Side-chain replacements in a nanobody against dephospho-CoA kinase

Target, dephospho-CoA kinase from Zetaproteobacteria: MSRLRRIGLTGGIGSGKSTAASMFRELGVPVLDLDRVGHAVTMPDSEGLKALVQAFGERICHTDGSLNRRALADYCFADAERTAQLNSIIHPLIWQQEELWLARQQADYALIEASVLLESGGASRMDQVVVLLADESLRLQRVLSRGRHDKTAFRAIVARQCDDAMRRRLASYIIDNNGDLAALRDQVGRVHTQLLLC

Starting nanobody: QVQLVESGGGSVQAGGSLRLSCAASGSTSSIYPMGWYRQAPGKQRELVAAINIFQSPVYADFVKGRFTISRDNAKNTVYLQMNSLKPEDTAVYYCKAASSGRPLRRGGYRYWGQGTQVTVSS

Folding the sequences together gives this model.
Amino acid sequence: MSRLRRIGLTGGIGSGKSTAASMFRELGVPVLDLDRVGHAVTMPDSEGLKALVQAFGERICHTDGSLNRRALADYCFADAERTAQLNSIIHPLIWQQEELWLARQQADYALIEASVLLESGGASRMDQVVVLLADESLRLQRVLSRGRHDKTAFRAIVARQCDDAMRRRLASYIIDNNGDLAALRDQVGRVHTQLLLC
Amino acid sequence: QVQLVESGGGSVQAGGSLRLSCAASGSTSSIYPMGWYRQAPGKQRELVAAINIFQSPVYADFVKGRFTISRDNAKNTVYLQMNSLKPEDTAVYYCKAASSGRPLRRGGYRYWGQGTQVTVSS
Repeated sequence: MSRLRRIGLTGGIGSGKSTAASMFRELGVPVLDLDRVGHAVTMPDSEGLKALVQAFGERICHTDGSLNRRALADYCFADAERTAQLNSIIHPLIWQQEELWLARQQADYALIEASVLLESGGASRMDQVVVLLADESLRLQRVLSRGRHDKTAFRAIVARQCDDAMRRRLASYIIDNNGDLAALRDQVGRVHTQLLLC
Repeated sequence: QVQLVESGGGSVQAGGSLRLSCAASGSTSSIYPMGWYRQAPGKQRELVAAINIFQSPVYADFVKGRFTISRDNAKNTVYLQMNSLKPEDTAVYYCKAASSGRPLRRGGYRYWGQGTQVTVSS
């Protein structure tokens, strides 16, 4: 009986992680988006939101009681102790959902997509890690074209993320996303073949 | 259930060519990488070439330039064109299919064909 392998997928902001994840899905790979799991475990009436409010007060909520994610981030990430407390509440809930999801998969490998996989120490839960890399100027250009972040927000996020030297050290496979979509698709396909057939 | 049917094996003299084919049948969901492995007597099974639905081939170092893998996605069939064959290429060639998202068999995600003999005489 084959064991399900857990393959991490990560990359810095603007590296094309979600695009690569979509290509892996086209190849039939089950993919779990841990960022969405993080959202789900803190939705209204969730165990996670209740625990966060108990720890940090209602300052982290909107007036309707739902989580104000910007307020939470502003309150917690300026302070190492608050960040550690936030993680001690949220990580177990995310890991529980990850394990439940993995238990339902019938596959040779599954992809665990996470923006902060390396920063959270999540690589230790993975059998292998696929890292997307792209030049910082190109990542900035992609982020600006989407309109969700300005240059200042991009730099702040990059400052909190691992650098490319760390990413290279921890990667089992590197996907260079400095080219077009066809080049990315080719590299995703090669990694997929290597994971299944080599 | 997916079944793999290999064909195209046989005997050929050194310098000759053979074309292997492997058709996958069964599942209508055909997102499989497929490839060829070979096993000579007394040796371990080794990768020859593989390809996925994105048409991105992977070759073992020893066959680069002599063999070409191709895939017909509509037929779920892969082909191995083997040129400039050498006696060292004599082996049973196995088709392999894999899926990370769908079992090819109960409990399994990788499936082997029955193999086809390739014999290259000097």

The site combines the target's C-terminal helix, including Asp186, Arg190, His192, Leu196 and Leu197, with patches around Leu27 and Asp108. The nanobody meets it with all three CDR loops and some framework residues. Numbering is sequential along each chain. All structures and binding effects here are computed and would need testing in the laboratory.

1. Ser100Val, in CDR3, is predicted to weaken binding sharply. The serine lies against target Val29, whereas the valine variant cannot be placed reliably on the target. Losing the hydroxyl or adding a branch may be responsible.

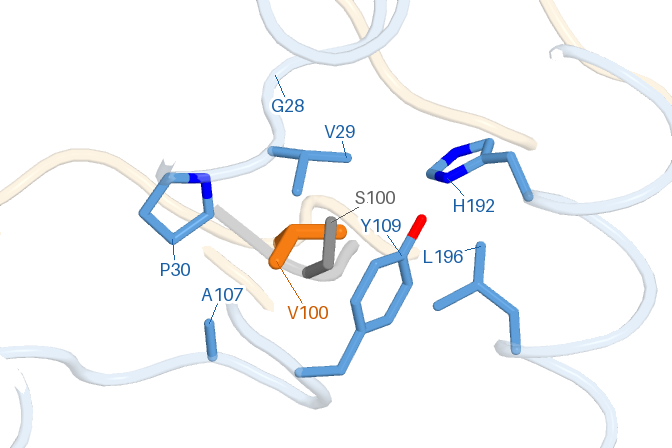
Ser100Val near target Val29, His192 and Leu196, with the old side chain gray, the new one orange and target residues blue. Each close-up shows one of several predicted models, with close polar atoms joined by dashes; the text goes by what most predictions agree on, which may be fewer bonds.

2. Pro33Ala in CDR1 with Ile53Ser in CDR2 outperforms the starting design in silico. Pro33 touches target His192, Leu196 and Leu197, while alanine touches Thr193 and Leu197; position 53 gives up target Leu27. The nanobody shifts, loosening its Ala50 and Asn52 contacts, and its Tyr32 reaches target Leu27, His192 and the Gly189 backbone. Smaller side chains may permit this reseating, though neither is tested alone. Both are carried forward.

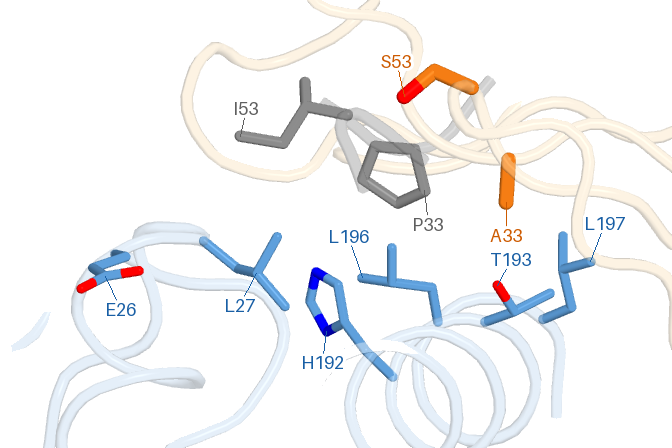
Pro33Ala and Ile53Ser with target Leu27, His192, Thr193, Leu196 and Leu197.

3. With Ser56Arg in CDR2, predicted binding is greatly reduced against the best design so far. Serine hydrogen-bonds to target Asp186 and rests against Arg190. Arginine forms a salt bridge with Asp186 but brings positive charge close to Arg190, so repulsion and bulk may outweigh the gain.

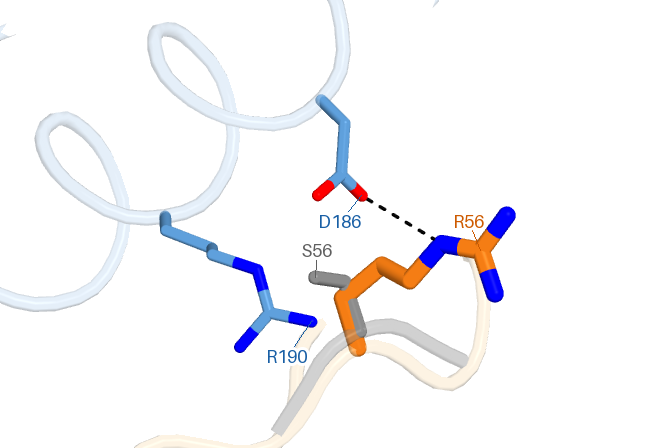
Ser56Arg with target Asp186 and Arg190.

4. Ser56Pro, Ser99Arg and Ser100Ile together underperform badly in silico, and no dependable complex emerges. The variant removes the hydroxyls of Ser56, which bonds to target Asp186, and Ser100, which now bonds to target His192 and the Leu27 backbone. Ser99 only grazes target Leu196. The individual effects cannot be separated.

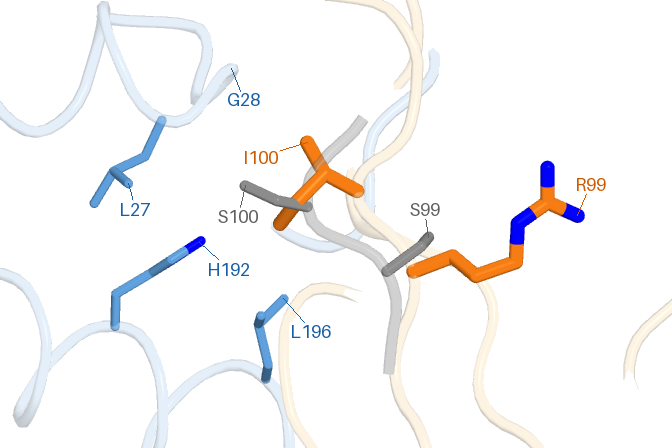
Ser100Ile and Ser99Arg, laid onto the earlier design's pose, with target Leu27, Gly28, His192 and Leu196.

5. Pro57Lys, in CDR2, leaves predicted binding essentially unchanged. Both side chains merely brush target Arg190, which may explain why the added charge matters little. Nanobody Asn52 gains a hydrogen bond to target Thr193 while Tyr32 loses its bond to Gly189. Proline stays.

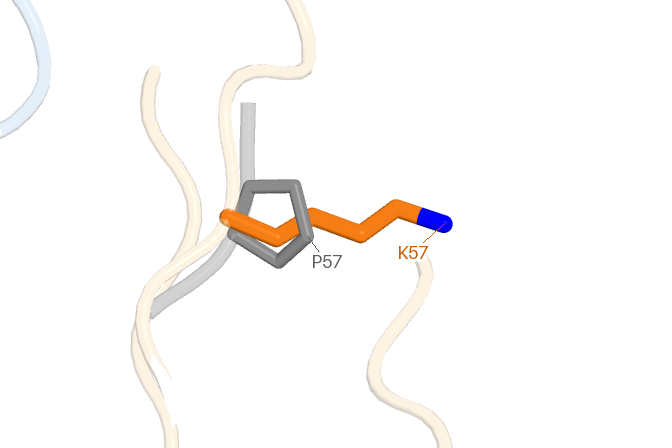
Close-up of Pro57Lys, with no target residue near enough to draw.

6. For Ser99Thr in CDR3, predicted binding is about the same. Either residue makes only glancing contact with target Leu196, so the extra methyl group apparently has little to do, although neighboring Ser100 settles against target His192. Serine is retained.

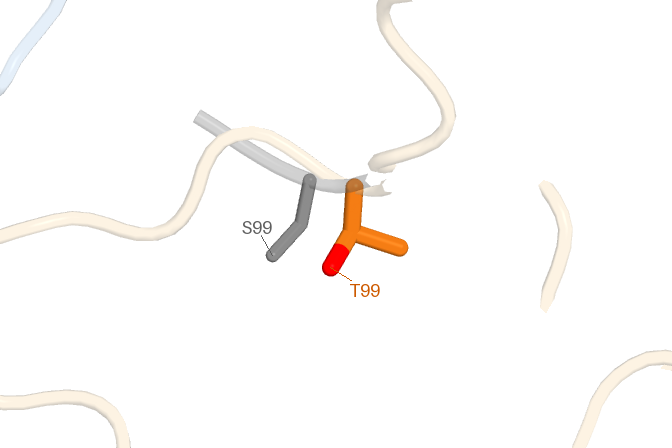
Close-up of Ser99Thr, with no target residue in range.

7. Combining Pro57Leu, Ser99Gly and Tyr109Lys is predicted to weaken binding severely, leaving the binding geometry unresolved. Of the three original residues, CDR3's Tyr109 is the most engaged, lying against target Ala107 and Asp108 and hydrogen-bonding to the Ala107 backbone. Its loss could matter, as could a more flexible loop from glycine.

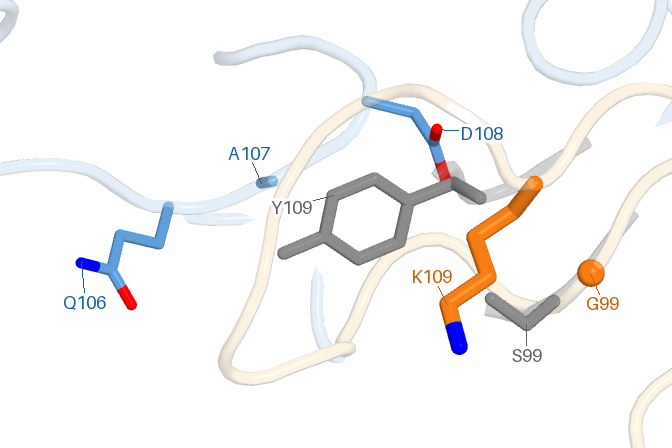
Tyr109Lys and Ser99Gly with target Gln106, Ala107 and Asp108.

8. Ala98Asn, in CDR3, underperforms by a wide margin in silico. Asparagine keeps alanine's contact with target Leu196 and adds a hydrogen bond to its backbone. Despite further gains elsewhere, nanobody Ala33 loses target Thr193 and Leu197, and Ser100 loses its bond to His192. A larger, polar group here seems to unsettle its neighbors.

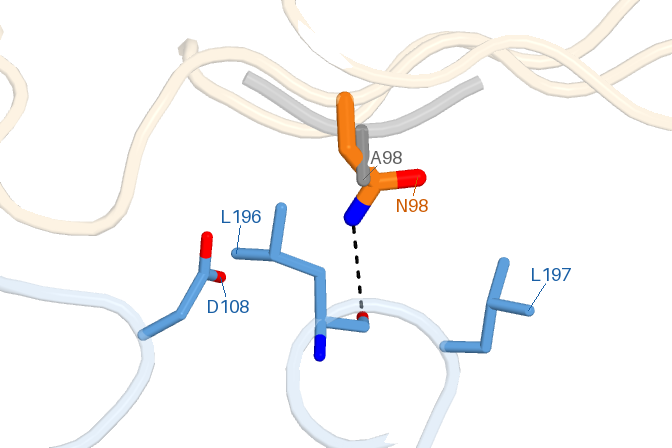
Ala98Asn with target Asp108, Leu196 and Leu197.

9. Predicted binding is much reduced by Asn52Tyr, Ser56Leu and Tyr109Trp, and the model finds no convincing arrangement. Asn52 previously skims target Gly189, Arg190 and Thr193, while Ser56 and Tyr109 supply hydrogen bonds. All three side chains grow, so crowding is plausible, as is the cost of losing the bond to target Asp186.

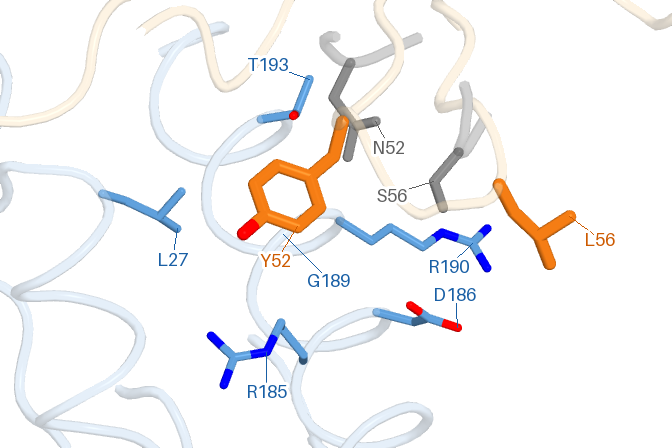
Ser56Leu and Asn52Tyr with target Asp186, Gly189, Arg190 and Thr193.

10. Ala33Lys is predicted to weaken binding. Alanine nestles against target Thr193 and Leu197. With lysine the nanobody sits differently, and the new side chain pairs with target Asp108 and bonds to the Leu196 backbone, close to positively charged Arg5. The original seat probably has no room for a long, charged residue.

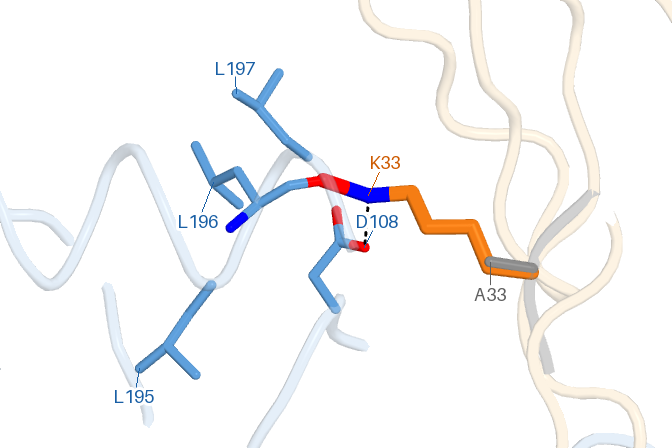
Ala33Lys, with the old binder laid onto the new pose, near target Asp108, Leu196 and Leu197.

11. Ser56Val underperforms the best design so far in silico. Valine still touches target Arg190 but cannot hydrogen-bond to Asp186, and nanobody Tyr32 loses its bond to the target's Gly189 backbone. Together with the arginine variant, this suggests that position 56 suits a small hydrogen-bond donor.

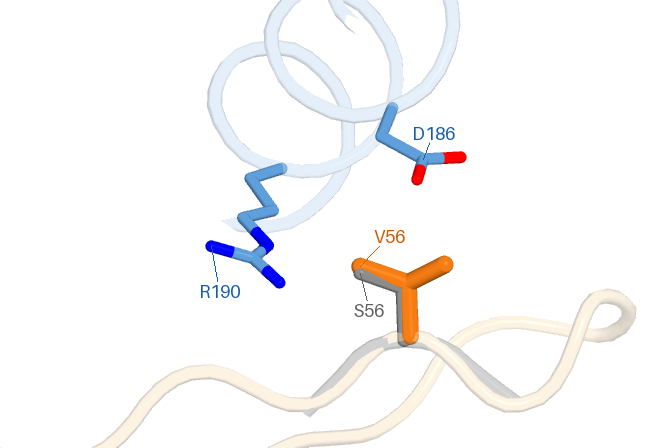
Ser56Val with target Asp186 and Arg190.

12. With Asn52Asp, Tyr109Gly and Arg110Trp, predicted binding is drastically reduced and the complex is too uncertain to interpret. CDR3's Arg110 normally forms a salt bridge with target Asp108 and bonds to the backbones of Leu196 and Cys198, despite nearby Arg5. Tryptophan cannot reproduce that network, but the missing tyrosine ring or the new negative charge could also contribute.

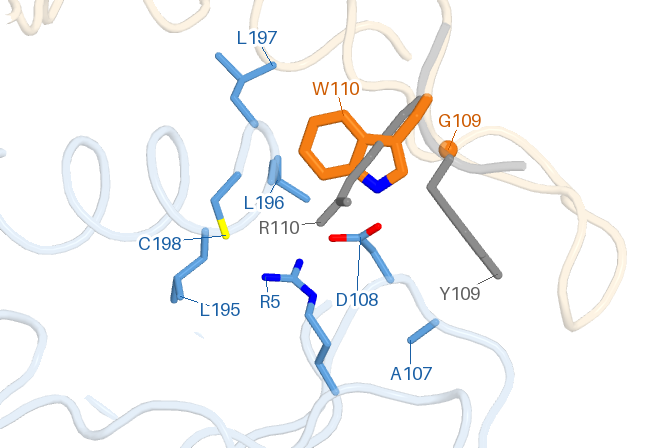
Arg110Trp and Tyr109Gly, laid onto the earlier design's pose, with target Arg5, Ala107, Asp108, Leu196 and Cys198.

13. Pro103Gly, in CDR3, is predicted to strengthen binding and is kept. Neither residue maintains contact with the target, so the contacts offer no explanation. Glycine may let the loop adopt a shape that proline's ring prevents.

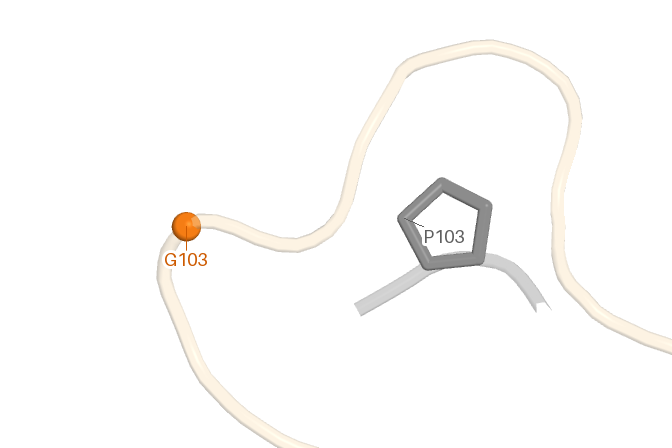
Pro103Gly, with the old binder laid onto the new pose and no target residue near enough to draw.

14. With Ile31Leu in CDR1, predicted binding is improved, giving a new best design so far. Neither side chain engages the target consistently, yet CDR3 gains hydrogen bonds: Leu104 pairs backbone to backbone with target Ala107, and Arg106 reaches the backbones of target Leu102 and Ala103. The effect is presumably indirect, through loop packing.

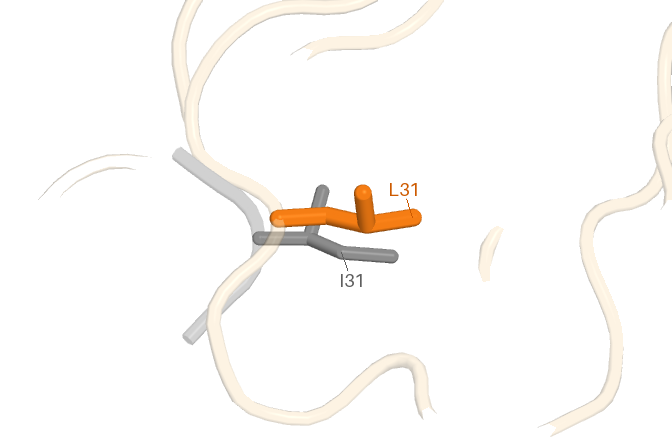
Close-up of Ile31Leu, with no target residue in range.

15. Phe54Asp and Gln55Gly in CDR2, with Ser99Pro, outperform the best design so far in silico and are adopted. Positions 54 and 55 have no lasting target contact before or after, and proline, like serine, just grazes target Leu196. Nanobody Ala33 and Arg110 close in on Leu196, and Leu104 on target Ala107, while Arg110 loses a bond to the Leu195 backbone. Altered loop shapes may tighten the fit, but no single replacement can be credited.

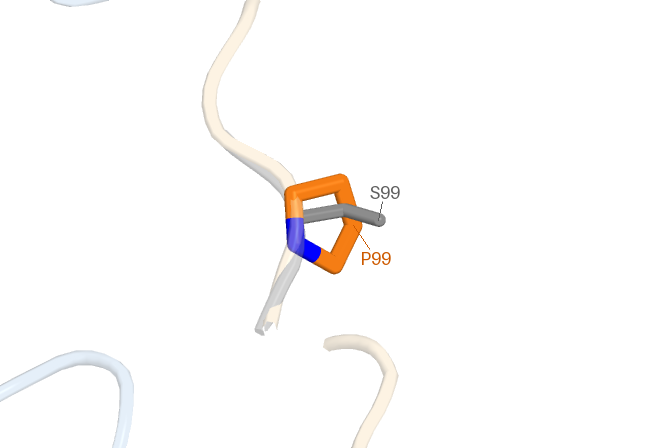
Close-up of Ser99Pro, with no target residue near enough to draw.

The best design overall carries Ile31Leu, Pro33Ala, Ile53Ser, Phe54Asp, Gln55Gly, Ser99Pro and Pro103Gly. Its predicted binding is far better than at the start, and its interface is modelled with confidence.

Final nanobody: QVQLVESGGGSVQAGGSLRLSCAASGSTSSLYAMGWYRQAPGKQRELVAAINSDGSPVYADFVKGRFTISRDNAKNTVYLQMNSLKPEDTAVYYCKAAPSGRGLRRGGYRYWGQGTQVTVSS

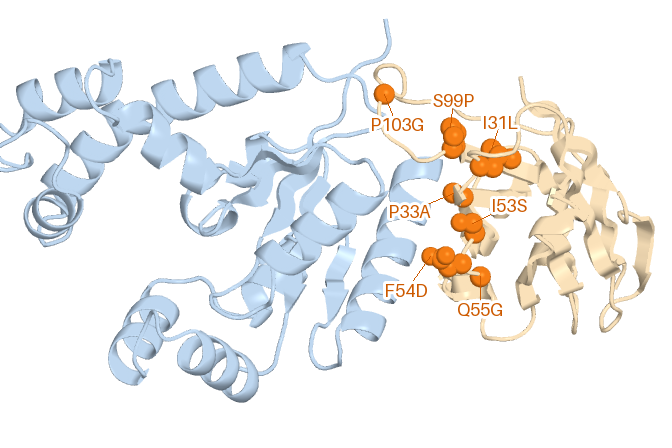
The whole final complex, with the target pale blue, the nanobody pale orange and side chains that differ from the start as orange spheres.

For this target, the predictions favor a close fit around its Leu196 and Leu197, made by small nonpolar residues at nanobody positions 33 and 98, with the ring of Tyr32 spanning target Leu27, His192 and Leu196. They also favor short hydroxyl side chains at position 56, facing target Asp186, and position 100, facing His192 and the Leu27 backbone.

Longer nanobody side chains reach exposed target backbone: Tyr37 and Lys96 at Leu197, Arg102 at Arg25, Arg106 around Leu102 to Gln106, and Arg110 at Leu196 and Cys198 while also pairing with Asp108. None of these is varied alone, so their importance is inferred from contacts.

The predictions argue against replacing the two serines with hydrophobic residues, or putting longer polar or charged side chains at nanobody positions 33, 56 and 98, even when a new salt bridge or hydrogen bond appears. They favor preserving that core and varying loop positions with little direct contact, such as 31 and 103.